Mutational analysis of a minibinder interface

The target was a PEP-utilising enzyme mobile domain-containing protein from Actinomycetota.

Target sequence: MSAVLGSGTTVFTNPPVTGIWRMLNTPDDVLSLMDESAEGVVAGVKDAGATFLAPIFDELTAVVCFSGTPMSHIGIVSREYRVPCIMATTLDPVPADGDMVEVNCSETIGTVTGLK

Starting binder sequence: SPWKKLSREEMREILLKGKEEQLKNVREKRSKGEEDKPFFTREQADFLLKHGLLPPVEPPLSEMTLEEVVEYMGFDSAEEMEKSLEENVADLRQ

All structures and effects on binding described here were predicted by computation rather than measured.

The first step, P55N, left the predicted interaction with the target essentially unaffected. Pro55, in a binder loop, had rested against target Ile76 and Val77, whereas asparagine formed a hydrogen bond to target Glu80. The polar contact may have offset the lost packing. The starting design remained the baseline.

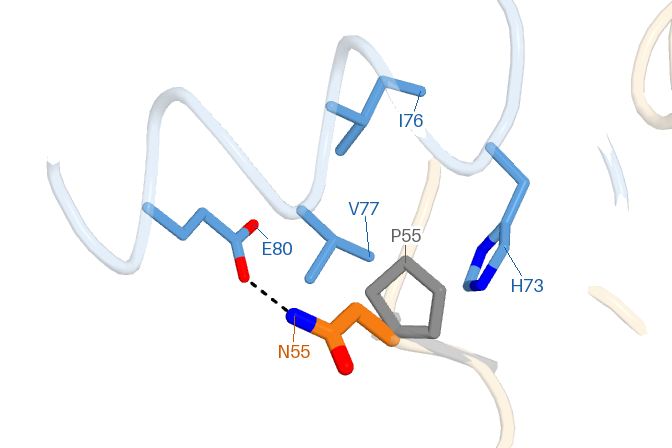
P55N with target His73, Ile76, Val77 and Glu80, showing the old side chain in gray, the new one in orange and target residues in blue. Only one of the repeated predictions is pictured each time, with dashes for its possible hydrogen bonds; the text follows the consensus of the predictions, so the two can differ.

With N88L, the binder was predicted to hold the target far more loosely. Asn88, in binder helix 4, had lain against target Pro27 and Phe52. The leucine could not be placed reliably, so its contacts offered no explanation.

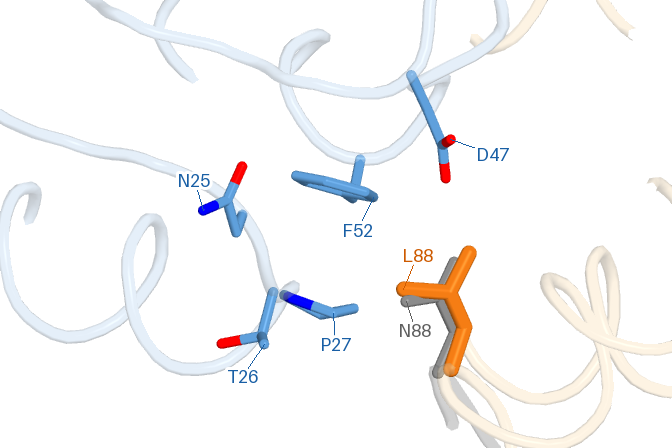
N88L with target Asn25, Thr26, Pro27, Asp47 and Phe52.

E68D was favorable for predicted binding and entered the baseline. The mutation shortened an acidic side chain in binder helix 3 while preserving its charge. Neither residue made a persistent contact with the target, leaving the gain unexplained.

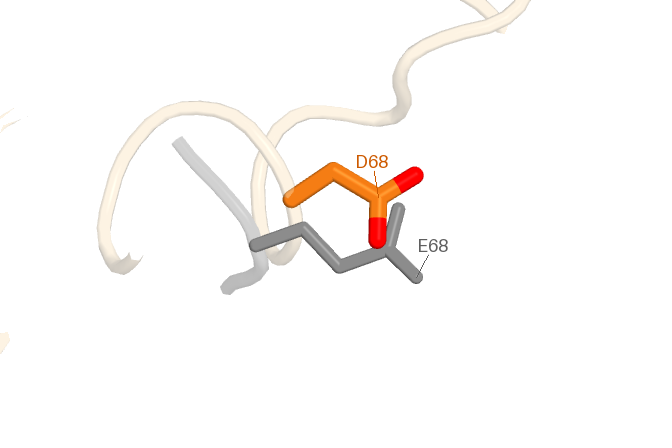
E68D, with no target residue near enough to be drawn.

Introducing L54F+D76K gave the target what was predicted to be a tighter partner, and both mutations were carried forward. Binder loop residue Leu54 had touched target Thr51 and His73, while the larger, aromatic Phe54 met only Thr51. Binder Tyr72 also lost its packing against target Ser72. Position 76, in another binder loop, had no lasting target contact before or after its charge was reversed. The gain could not be assigned to either mutation alone.

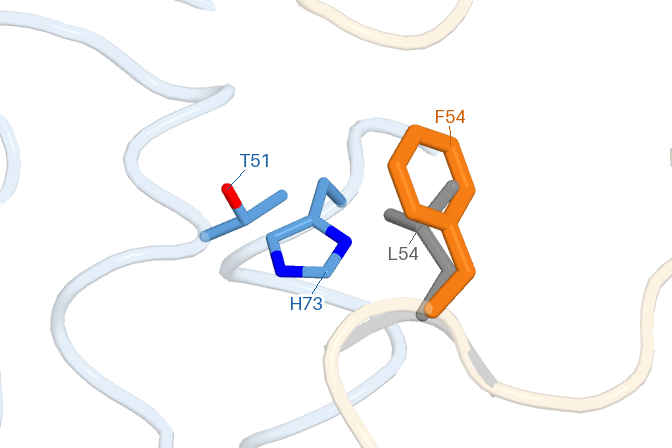
L54F with target Thr51 and His73.

D91R was modelled as a much worse binder and was discarded. Asp91, in binder helix 4, had packed against target Pro27 and Asp28 and hydrogen-bonded to the Asp28 backbone. Arginine instead touched target Thr26 and formed a salt bridge with Asp28, while binder Arg8 lost its own bridge to Asp28 and its hydrogen bond to target Ser32. The new charge pair thus appeared to displace an existing one while sacrificing a backbone bond well suited to aspartate.

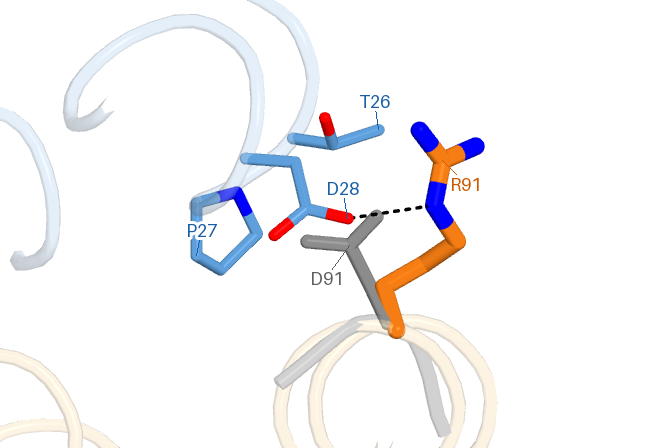
D91R with target Thr26, Pro27 and Asp28.

For N88V, the prediction was worse binding. Valine retained the packing against target Pro27 and Phe52, while binder Asp91 gained packing with target Thr26 and lost it with Asp28. Together with the leucine result, this suggested that the site suited a small polar amide better than an aliphatic group, despite its nonpolar neighbours.

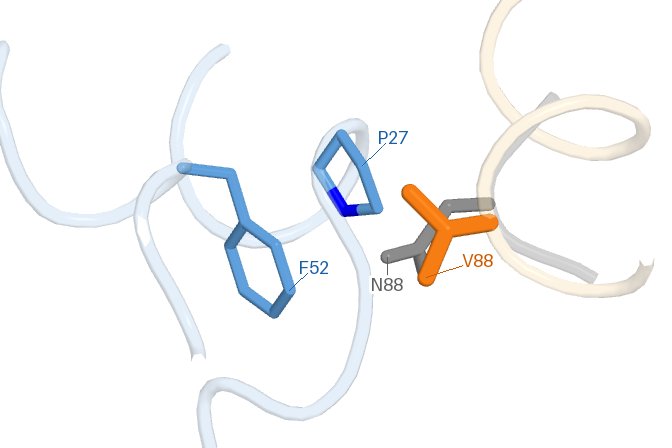
N88V with target Pro27 and Phe52.

The computed interaction between the target and the F54N variant suffered greatly. This binder loop position exchanged packing against target Thr51 for a hydrogen bond to target His73. Binder Val57 and Tyr72 gained contacts with target Ile76 and Ser72, respectively, but these apparently could not replace a large nonpolar side chain over Thr51.

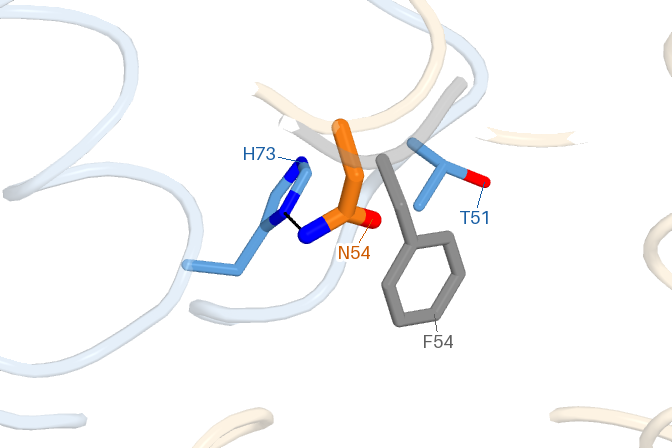
F54N with target Thr51 and His73.

With E71T, the binder was expected to hold the target about as well as the baseline, which was retained. Glutamate and threonine at this position in binder helix 3 both only grazed target Ser72, consistent with a peripheral site where charge mattered little.

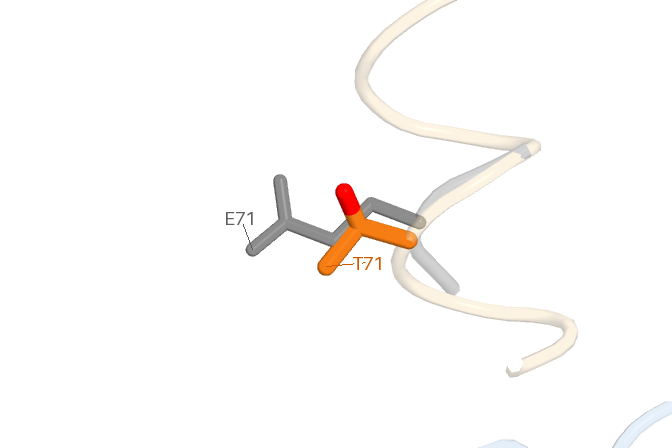
E71T, with no target residue near enough to be drawn.

S1K+L92I was strongly unfavorable for predicted binding. At the binder's amino terminus, Ser1 had brushed target Pro55 and Asp58, and lysine brushed only Asp58. In binder helix 4, Ile92 kept leucine's contact with target Pro27, and neighbouring Asp91 gained one with target Thr26. These small changes did not account for so large a loss, and the step did not separate the two mutations.

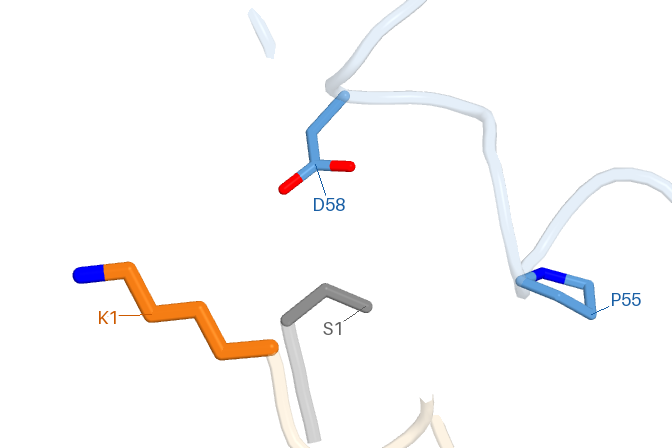
S1K with target Pro55 and Asp58.

Once L15V was introduced, the binder became a far looser partner in the prediction. Leu15, in binder helix 1, had spanned target Leu31 and Phe52, but the shorter valine reached only Phe52. New packing of binder Arg8 against target Asp35, and of binder Tyr72 against target Ser72, did not compensate. Valine may have been too small to fill this hydrophobic patch.

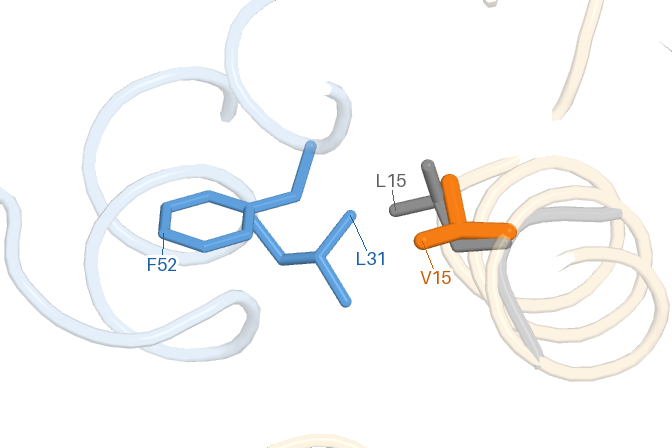
L15V with target Leu31 and Phe52.

L92V was computed to be a much worse binder. Valine still touched target Pro27, but binder Asp91 shifted its packing from Pro27 to target Thr26, binder Asn88 lost target Phe52, and binder Arg8 lost its salt bridge to target Asp28. A β-branched residue may have altered the seating of helix 4, which would also fit the earlier variant containing Ile92.

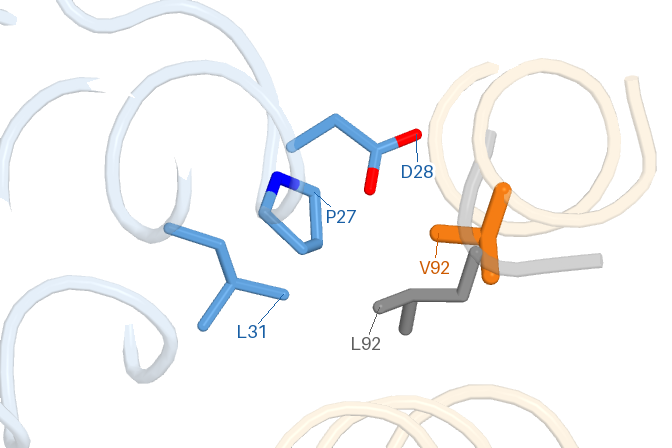
L92V with target Pro27, Asp28 and Leu31.

For N88L+A90E, the expectation was far worse binding. In binder helix 4, Leu88 met target Pro27 and Phe52 as asparagine had, and position 90 made no stable target contact as either residue. Elsewhere the binder lost the Arg8 salt bridge to target Asp28, the Ser84 hydrogen bond to target Asp47 and the Asp91 packing against target Pro27. Because N88L alone had fared very poorly on an earlier baseline, it was the likelier cause.

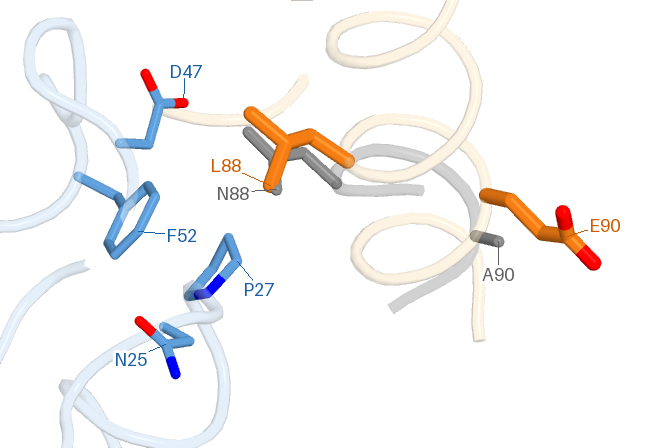
N88L+A90E with target Asn25, Pro27, Asp47 and Phe52.

The modelled interaction suffered with F54E, though less than with F54N. Glutamate gave up target Thr51 to pack against and hydrogen-bond with target His73, while binder Tyr72 lost its side-chain hydrogen bond to that histidine. Binder Val57 and Tyr72 again picked up target Ile76 and Ser72. Both polar replacements had abandoned Thr51, supporting a preference for nonpolar bulk at binder position 54.

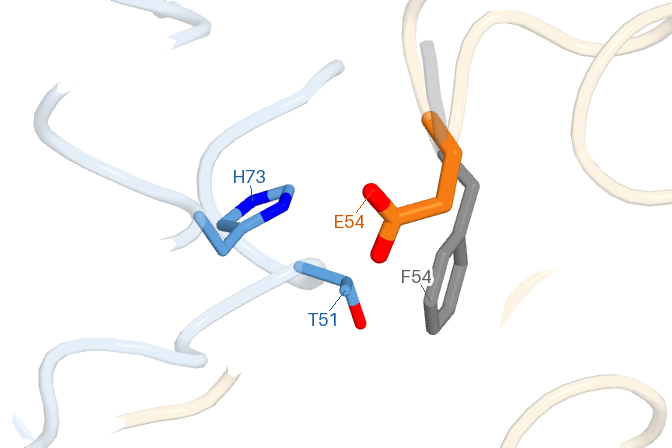
F54E with target Thr51 and His73.

With Y72F, the binder was predicted to hold the target much more loosely. Tyr72, in binder helix 3, had packed against target His73 and Ile76 and bonded to His73 through both backbone and side chain. Phenylalanine kept the packing and backbone bond and added target Ser72, but lacked the hydroxyl for the side-chain bond. Binder Leu53 gained a backbone hydrogen bond to His73, and binder Phe54 and Met73 came to rest against that histidine. The decline despite these additions suggested that the hydroxyl was important.

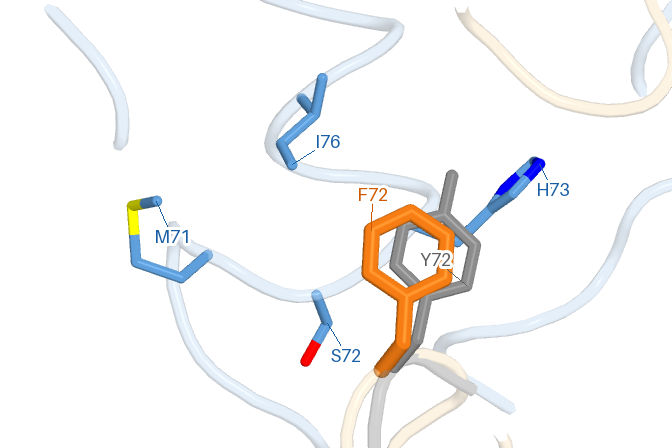
Y72F with target Met71, Ser72, His73 and Ile76.

L15I was neutral for predicted binding and was not adopted. Like valine, isoleucine in binder helix 1 kept target Phe52 and lost target Leu31, so that lost contact could not by itself explain the valine result. Side-chain volume, which isoleucine shares with leucine, was the more plausible requirement.

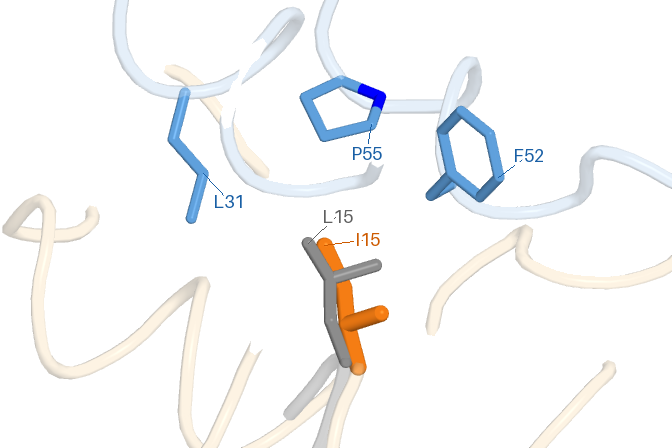
L15I with target Leu31, Phe52 and Pro55.

Building in M73F+D91E presented the target with a far looser partner, according to the computation. Phe73, in binder helix 3, preserved methionine's backbone hydrogen bond to target Gly49 and its packing against Gly49 and Thr51. It also reached target His73, to which binder Leu53 gained a backbone hydrogen bond. Binder Glu91 traded target Pro27 for Thr26, lost the bond to the target Asp28 backbone and brought its negative charge close to that aspartate. Loss of this bond, also seen with D91R, and charge repulsion were plausible causes, although a contribution from M73F could not be excluded.

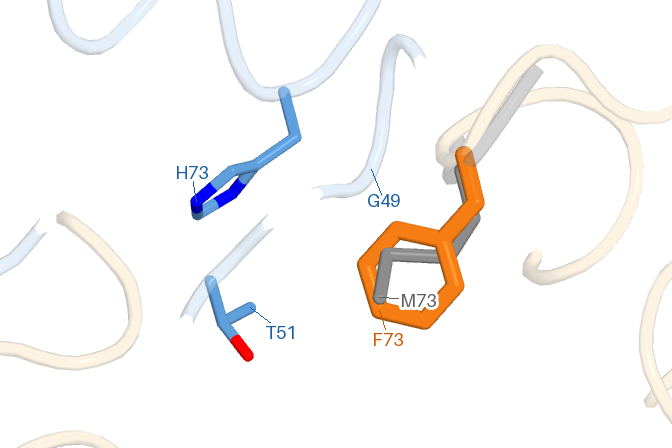
M73F with target Gly49, Thr51 and His73.

K19A was modelled as a better binder and became the baseline. Lys19, in binder helix 1, had formed a hydrogen bond to target Thr51, whereas alanine made no consistent target contact. The contacts did not explain the gain, although confining and desolvating a flexible, charged lysine may have cost more than its bond returned.

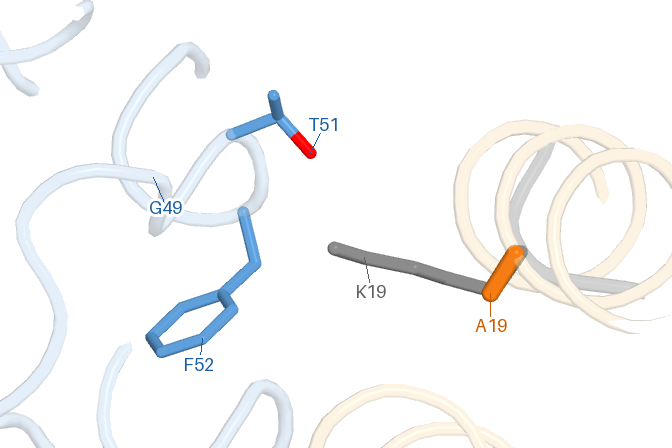
K19A with target Gly49, Thr51 and Phe52.

The best design overall carried K19A+L54F+E68D+D76K. It was predicted to bind far better than the starting design, and its interface was modelled with confidence.

Final binder sequence: SPWKKLSREEMREILLKGAEEQLKNVREKRSKGEEDKPFFTREQADFLLKHGLFPPVEPPLSEMTLEDVVEYMGFKSAEEMEKSLEENVADLRQ

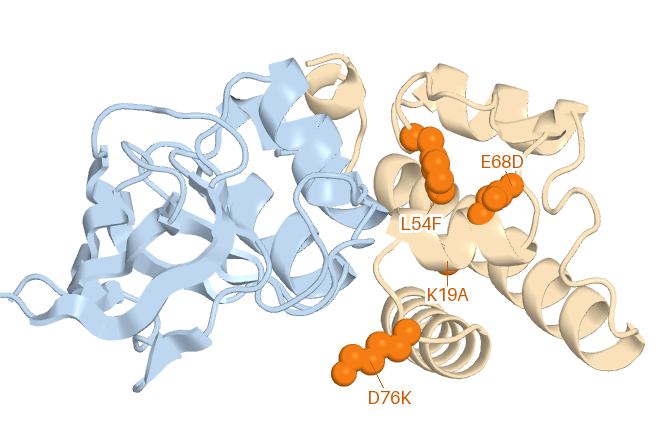
The final complex, with the target in pale blue, the binder in pale orange and side chains that differ from the start as orange spheres.

Taken together, the predictions favored a binder that combined nonpolar packing with precisely placed polar groups. They preferred leucine or isoleucine at binder position 15 against target Phe52, and a large nonpolar residue such as phenylalanine at 54 over target Thr51. Position 72 was best served by tyrosine, with its hydroxyl bonded to target His73. In binder helix 4, Asn88, Asp91 and Leu92 were favored around target Pro27, with the short aspartate bonded to the target Asp28 backbone. Alanine was preferred to lysine at binder position 19, and aspartate to glutamate at 68, although neither preferred residue steadily touched the target.

Other binder residues supported the modelled interface without being tested individually. Trp3 lay against target Ala54 and Pro55, Met11 and Arg12 covered target Leu31, Met73 bonded to the target Gly49 backbone, and Phe75 and Ser84 engaged target Asp47. Basic side chains met the target's acidic residues, with Lys4 paired to Glu59 and Arg8 to Asp28 and Asp35.

The predictions disfavored shrinking binder position 15 to valine, making 54 polar, removing the hydroxyl at 72, and placing aliphatic residues at 88, arginine at 91 or valine at 92. Glutamate at 91 and isoleucine at 92 were suspect, but were seen only alongside other mutations. A new hydrogen bond or salt bridge brought no predicted advantage when it came at the expense of these established contacts.